# A nanobody against the ATP synthase epsilon chain

The target is the ATP synthase epsilon chain from Acetobacteraceae.

Target sequence: MPLRVEIVSPAKRLVDRQVDMVVVPGMEGNIAAMPGRAPLMLQLRGGVVALYENEKIIDRYFVDGGFVDMGADHCTILADSARLMHELSADKAKDRLQELENDLAHVGSRAEDPYDAYDRLRAEIQKAQAEIEASEGHH

Starting nanobody, numbered sequentially: EVQLVESGGGLVQPGGSLTLSCAASGFTFSISLAAWYRQAPGKKRELVAYINSGGGTGYMKSVKGRFTISRDNAKNSVYLQMNSLRAEDTAVYYCAALFEGEEDMYWGQGTLVTVSS

A model of the two together, with the target as the first chain:
């Protein structure tokens, strides 16, 4: 049985199609959505959403976090932002990463709640790192 | 014409609570998904909470356990109950919805929540 995949950005539904499997970047690791899966809703980290047909990747999208709702016959991704792989920029992501690392080095001197600020910056750093890796991958 | 109208924002002390409401009008189709986003000054808009057509929900890590999204299909409305509010929750909160058969997300105008002593 095929799986209906939807990828929704803040502007619109970018993807609505049938595939065999989707791999999403969950906060605690990549996870597959496939037919017959028990219902699962979780937060996404920055990374690549991969769509599969016949055991081959047929499309990739980069998401900057979001939520996924998956079940026996569907996978709906509500992305904070989503881009095609060719829209990524390693150079911009490296500049962003440097800025974030500088901000992280100064958390204790400025933040009233440094543990919250630290967690938020680490999440943003992860997204920048993931974009760099996706931009410089073997495609 | 489709309109989403948020209400319920305001000034609240840390530890306080607010309920945000979002009413949809001008559409005869069901909401396939609804969400609350927020944008703090100088930050990118971020997804806060999500509810699907079957009532399943998801939350960003920093609000899980404090915020509850819900929907009332009879009133074509979506709600965000915000408890144990913190200063970092200060932001403009936006309601967004995607309707069955539509490709575009629809957005409300935003309602300001300020958490301050």
């Amino acid at each position: 049985m095929p799986l209906r995949v939807e990828i929704v950005s803040p502007a619109k539904r970018l993807v609505d199609r049938q595939v065999d499997m989707v791999v999403v970047p969950g906060m605690e690791g990549n996870i597959a959505a496939m037919p017959g899966r028990a219902p699962l809703m979780l937060q996404l980290r920055g990374g690549v959403v991969a769509l599969y047909e016949n055991e081959k990747i047929i499309d990739r999208y980069f998401v900057d976090g979001g939520f996924v709702d998956m079940g026996a016959d569907h996978c709906t991704i509500l992305a904070d932002s989503a881009r095609l792989m060719h829209e990524l920029s390693a150079d911009k992501a490296k500049d962003r990463l440097q800025e974030l690392e500088n901000d992280l080095a100064h958390v204790g001197s400025r933040a009233e709640d440094p543990y919250d600020a630290y967690d938020r910056l680490r999440a943003e750093i992860q997204k920048a790192q993931a974009e760099i890796e996706a931009s410089e991958g073997h495609h | 014409e489709v309109q989403l109208v948020e209400s319920g924002g305001g000034l609240v002390q840390p530890g306080g609570s607010l309920t945000l409401s979002c009413a949809a009008s001008g559409f005869t189709f069901s909401i396939s998904l609804a969400a609350w986003y927020r944008q703090a000054p100088g930050k990118k808009r971020e997804l806060v909470a999500y509810i699907n057509s079957g009532g399943g929900t998801g939350y960003m890590k920093s609000v899980k356990g404090r915020f509850t999204i819900s929907r009332d299909n009879a009133k074509n409305s979506v709600y965000l109950q915000m408890n144990s509010l913190r200063a970092e929750d200060t932001a403009v909160y936006y309601c967004a919805a995607l309707f069955e058969g539509e490709e575009d997300m629809y957005w409300g105008q935003g309602t300001l929540v300020t958490v301050s002593s």

All structures and binding changes described here are computed predictions, not experimental observations.

## CDR2 and the target's hydrophobic patch

Q: Is complex formation favoured or disfavoured by the binder substitutions Y50F and G54Y?

A: Strongly favoured, as modelled. In CDR2, F50 gives up tyrosine's contact with target D69 but still packs against target M41, F67 and L78, a patch suited to a nonpolar ring. Y54 hydrogen-bonds to target R4 and rests on target H74, where glycine made no lasting contact. Either substitution could be responsible, and both enter the baseline.

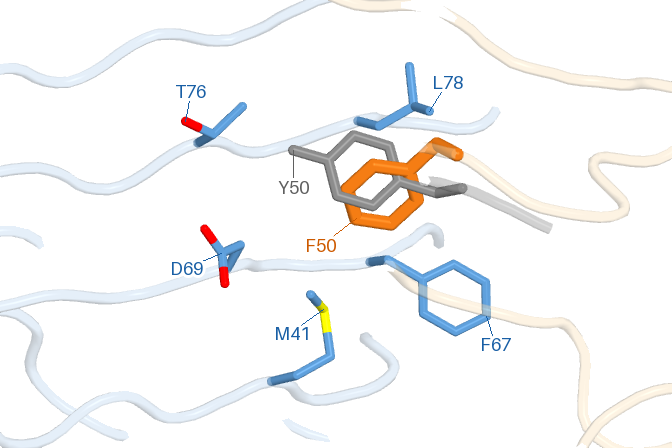
Y50F, with the old side chain gray, the new one orange, and target M41, F67, D69, T76 and L78 blue. In every panel, a dashed line is a polar contact in that particular model; the text goes by what most predictions agree on, which may be fewer bonds.

Q: How do F50Y, E103P, D104F and M105T together rate for affinity: positive, negative or null?

A: Strongly negative, by prediction. The mutant restores the hydroxyl at 50 and alters the CDR3 stretch that pairs with the backbone of target A11 and R13. No reliable pose emerges, so contacts cannot identify the cause.

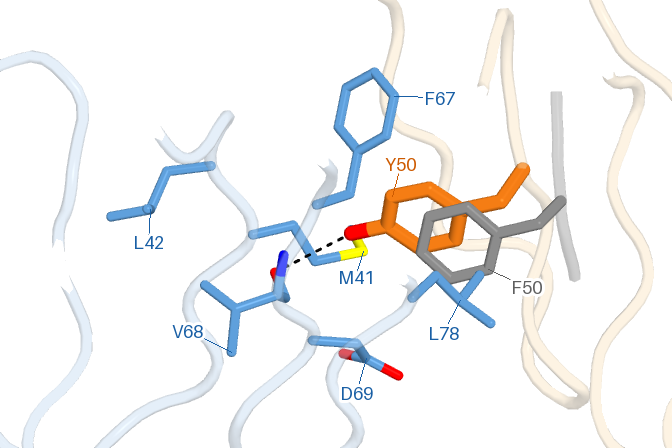
F50Y near target M41, F67, D69 and L78.

Q: Does the F50D, G56Q, L98I, D104S mutant bind less well than the baseline?

A: Yes, far less well in the model, which cannot place it confidently. Aspartate plausibly suits the hydrophobic patch poorly, but the other substitutions may contribute, including that of L98, which lay against target V8 and R13.

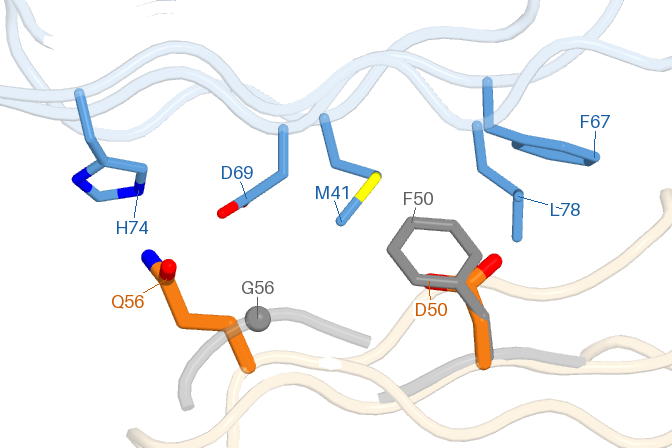
F50D and G56Q, overlaid on the earlier pose, near target M41, F67, D69 and L78.

Q: Would S32M with F50L make this a weaker binder?

A: Yes, it is predicted to be weaker. In CDR1, M32 loses serine's hydrogen bond to target R13, while L50 reaches target M41 and F67 but not L78. The pose shifts, and binder Y54 leaves target R4 and H74. New contacts from binder L33 and L47 apparently fail to compensate.

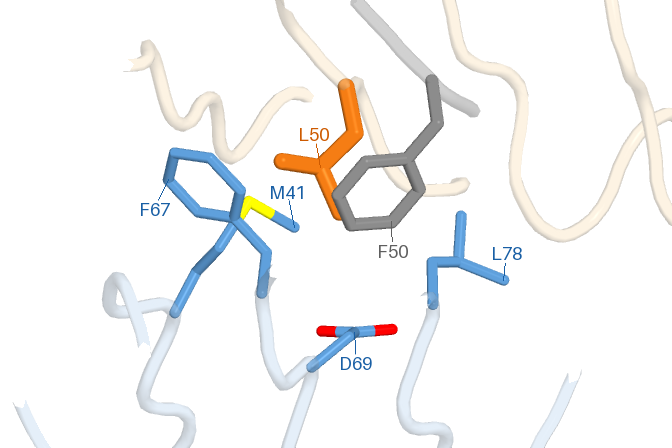
F50L near target M41, F67, D69 and L78.

## CDR2 and CDR3 along the target's strands

Q: Do Y59H, F99R and D104M leave affinity intact?

A: No, computed affinity drops sharply. Position 99 loses its backbone hydrogen bond to target R13, and 104 no longer grazes target A11 and K12. Position 59 remains peripheral. These modest changes hardly explain so large a drop.

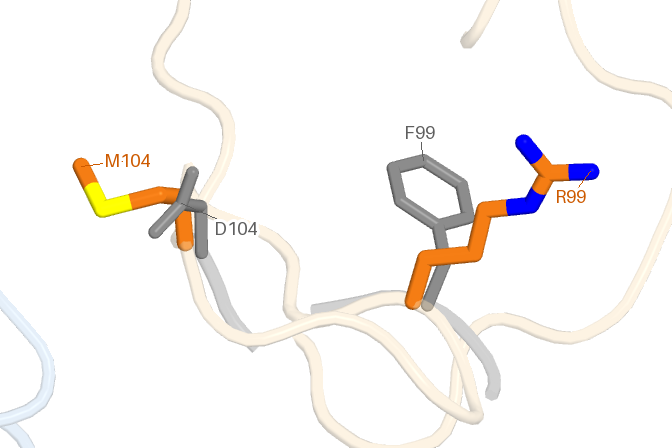
D104M and F99R, with the old binder overlaid on the new pose.

Q: Do N52H, G58F and F99D hurt binding?

A: Yes, they hurt predicted binding. H52 trades asparagine's hydrogen bond to target D69 for bonds to target E6 and T76. F58 adds packing against target F67, and D99 keeps the backbone bond to target R13. Added contacts evidently guarantee nothing; losing the D69 bond is one possible cost.

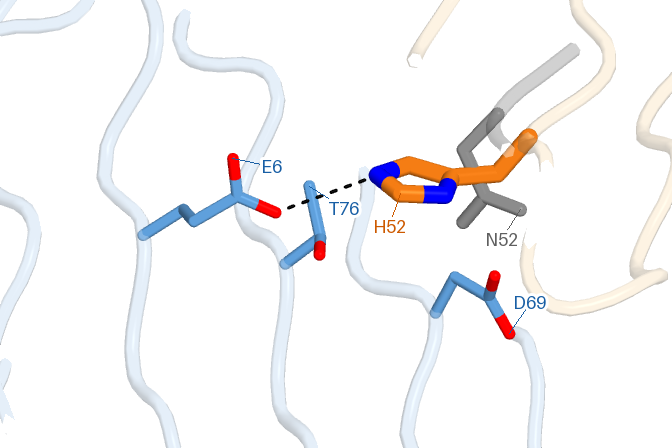
N52H near target E6, D69 and T76.

Q: Do N52T, G58A and M105T favour or disfavour complex formation?

A: They favour it in the model. T52 keeps the hydrogen bond to target D69 and adds packing there. The A58 methyl meets target M41 and F67, where glycine only brushed M41. T105 retains methionine's contacts with target P10 and A11, while its hydroxyl bonds to the target backbone at P10, A11 and K12. These small side chains seem to refine the existing fit, and together they join the baseline.

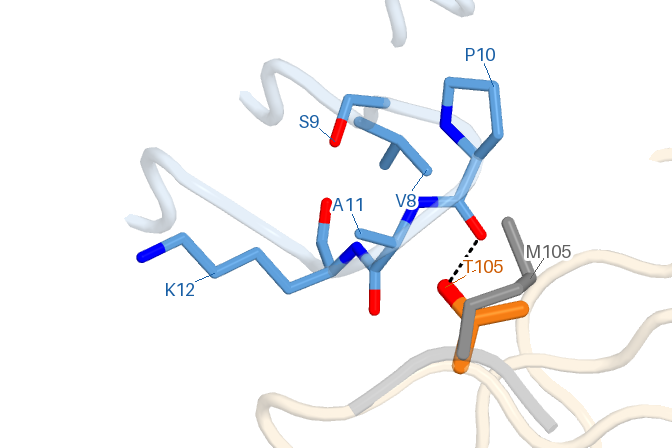
M105T beside target V8 through K12.

Q: Are T52M, T57V, E100Q and E102D positive, negative or null for affinity?

A: Strongly negative, as computed, with no dependable pose. M52 lacks the hydroxyl that bonded to target D69, and Q100 lacks the charge for a salt bridge with target R4. Both are plausible costs, though inseparable from changes at 57, beside target M41, and 102, whose backbone bonded to target R13.

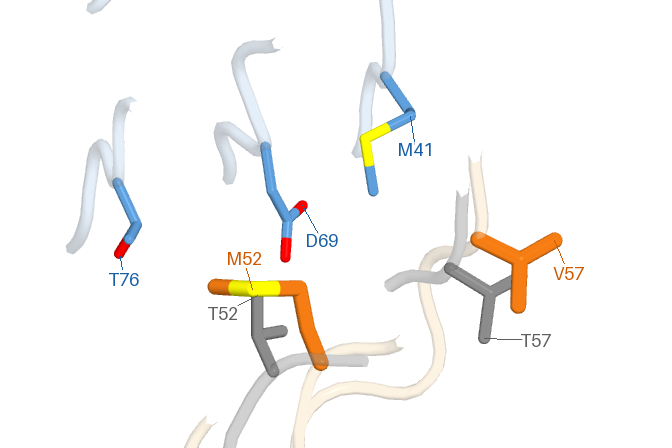
T52M and T57V near target M41, D69 and T76.

## The target's P10 loop

Q: Does the A58G, T105F mutant bind less well than the baseline?

A: No, it is predicted to bind about as well. G58 gives up alanine's packing. F105 exchanges threonine's hydrogen bonds for packing across target V8, S9 and P10, and binder W107 loses its bond to the target P10 backbone. The ring's added surface may offset these losses. The baseline stays.

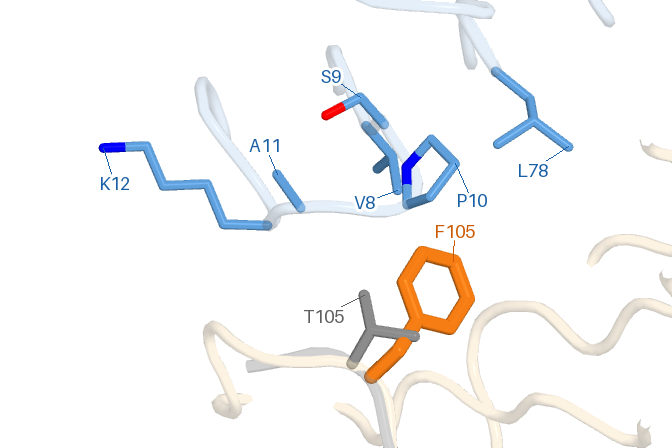
T105F near target V8 through K12 and L78.

Q: Would E103P with T105F make a weaker binder?

A: Yes, weaker in the model. F105 makes the same trade, again costing the W107 bond, while P103 preserves backbone pairing with target R13. The contacts do not explain why this pair fares worse than the previous one.

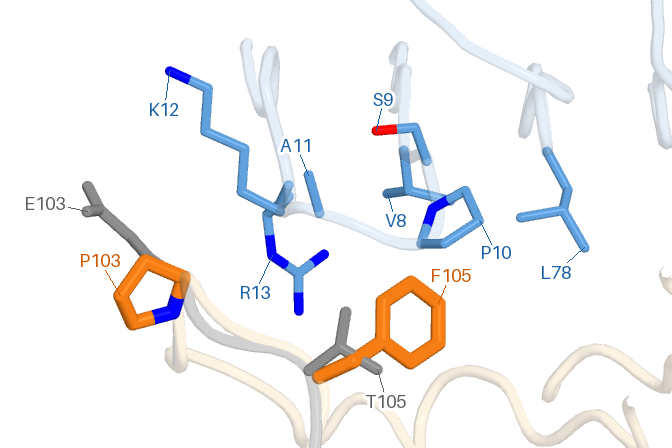
T105F and E103P along target V8 through R13.

## Around target M41 and R13

Q: Is affinity intact after F50P, Y54L and T57M?

A: No, predicted affinity falls steeply. P50 only skims target M41 and L78 and loses F67, L54 scarcely reaches target H74, and 57 stays marginal. Removing both aromatic rings probably strips away important packing, and proline may also distort CDR2.

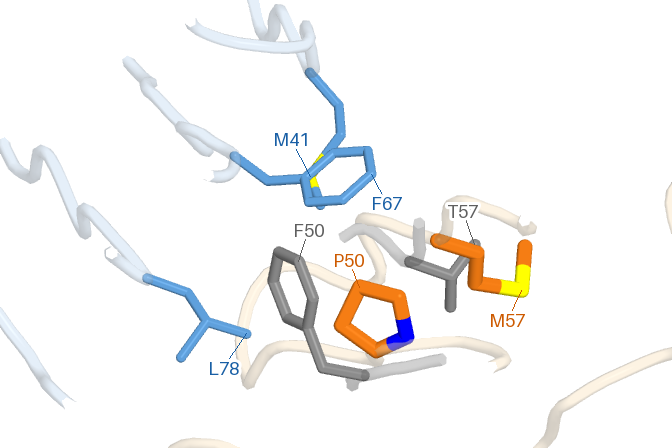
F50P and T57M near target M41, F67 and L78.

Q: Do T57I, E102S and E103P hurt binding?

A: No, modelled binding is essentially unchanged, and the baseline stays. I57 still just brushes target M41. Positions 102 and 103 keep holding target R13 through their backbones, which may explain why these side chains can be exchanged.

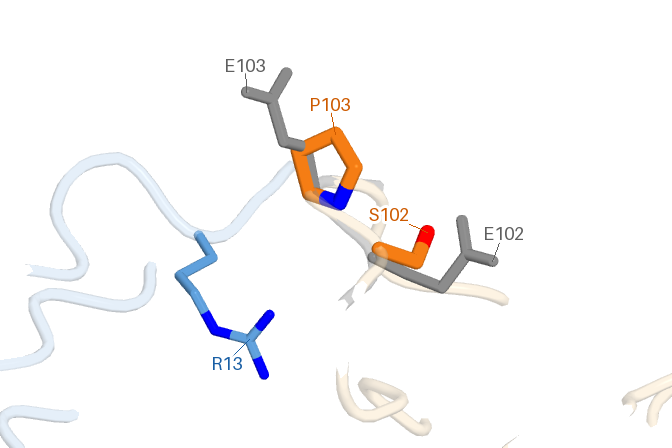
E103P and E102S beside target R13.

Q: Is complex formation favoured or disfavoured by G56M and D104W?

A: Strongly disfavoured, by prediction, and the pose is uncertain. G56 lay lightly against target M41 and D69, and D104 against target A11 and K12. Such faint contacts explain little; crowding or altered loop shape is possible.

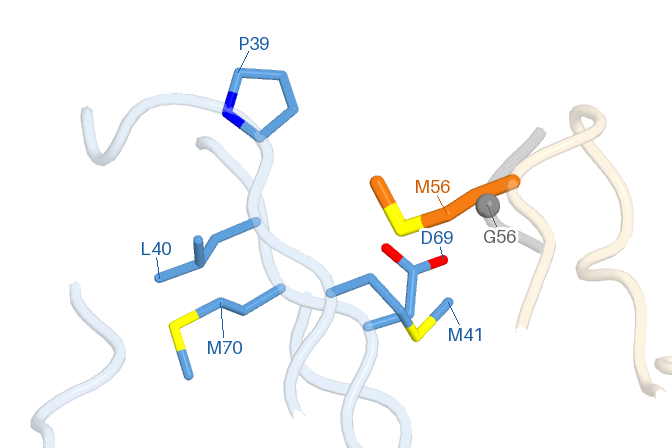
G56M, overlaid on the earlier pose, near target P39, M41 and D69.

## CDR3 against target V8 to R13

Q: How do F29S, T57I, L98W and E103P rate for affinity?

A: Positive, as computed, and all four enter the baseline. W98 keeps leucine's contacts with target V8 and R13, extends to target S9 and L78, and hydrogen-bonds to the S9 backbone, as an indole can and leucine cannot. Binder T105 swaps its bonds to target P10 and A11 for one to S9. Contacts at 57 and 103 are unchanged and 29 has no steady ones, so W98 is the likeliest contributor, though it is not tested alone.

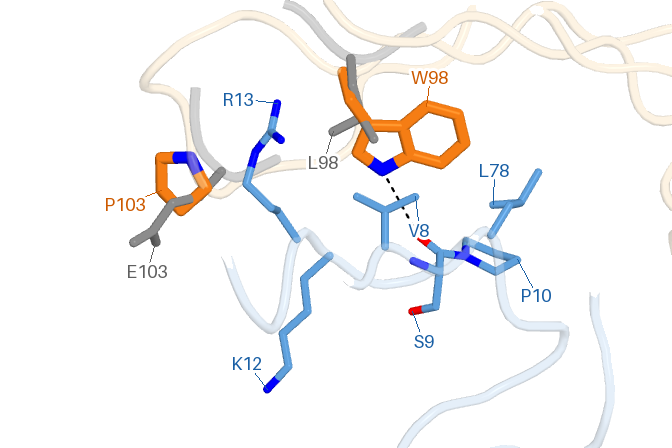
L98W and E103P near target V8, S9, R13 and L78.

Q: Does the F99Q, T105F mutant bind less well than the baseline?

A: Yes, far less well by prediction. Q99 keeps the backbone bond to target R13. F105 loses threonine's bonds to target S9 and K12 and packs only against P10. Binder W98 loses its hold on target S9, and W107 its bond to target P10. Large rings at 98 and 105 may compete for space, although F99Q could also matter.

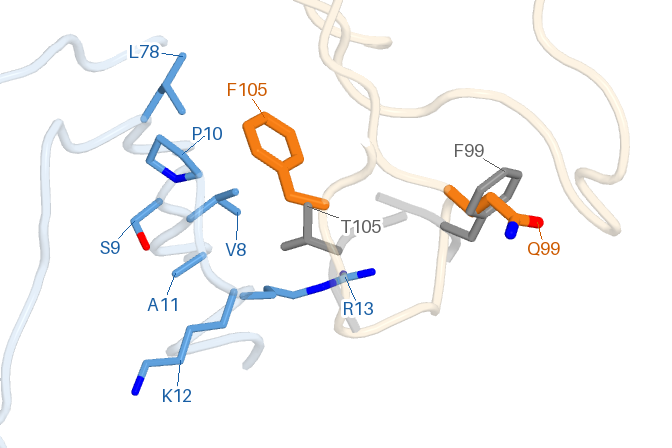
T105F and F99Q near target V8 through R13 and L78.

Q: Would F50Y, W98L, D104F and T105F make a weaker binder?

A: Yes, much weaker in the model. Y50 keeps the hydrophobic contacts, but L98 no longer reaches target S9 or L78, and the hydrogen bonds from binder 105 and W107 disappear. New packing by F104 on target K12 and F105 on target V8 and S9 seems insufficient to replace them.

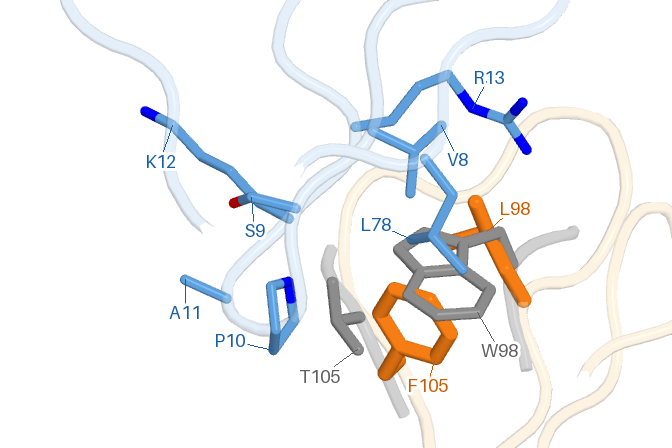
T105F and W98L near target V8 through R13 and L78.

## The whole interface

The best design carries F29S, Y50F, N52T, G54Y, T57I, G58A, L98W, E103P and M105T, and is predicted to bind far better than the starting nanobody.

Final sequence: EVQLVESGGGLVQPGGSLTLSCAASGFTSSISLAAWYRQAPGKKRELVAFITSYGGIAYMKSVKGRFTISRDNAKNSVYLQMNSLRAEDTAVYYCAAWFEGEPDTYWGQGTLVTVSS

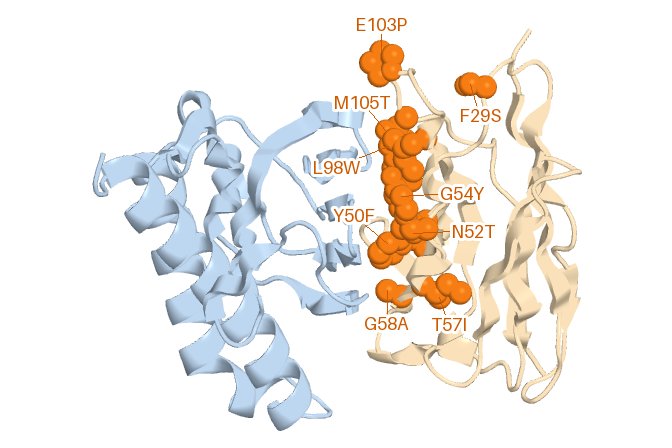
The final complex, with the target pale blue, the binder pale orange and side chains that differ from the start as orange spheres.

The predictions favour nonpolar cover for target M41, F67 and L78, supplied by binder F50 with L47 and a small residue at 58. Around this patch they favour hydrogen-bonding partners: threonine at 52 for target D69, tyrosine at 54 for target R4 and serine at 32 for target R13, with E100 offering a salt bridge to target R4.

Along target V8 to R13, they favour binder tryptophan at 98 beside a compact threonine at 105, leaving framework W107 bonded to target P10. Binder positions 99, 102 and 103 hold target R13 through their backbones, and the last two tolerate some substitution.

The predictions argue against nonaromatic residues at binder position 50, bulky ones at 52, and phenylalanine at 105 alongside W98. They also favour retaining binder G56, F99 and D104: every mutant replacing one fares worse, although none changes it alone.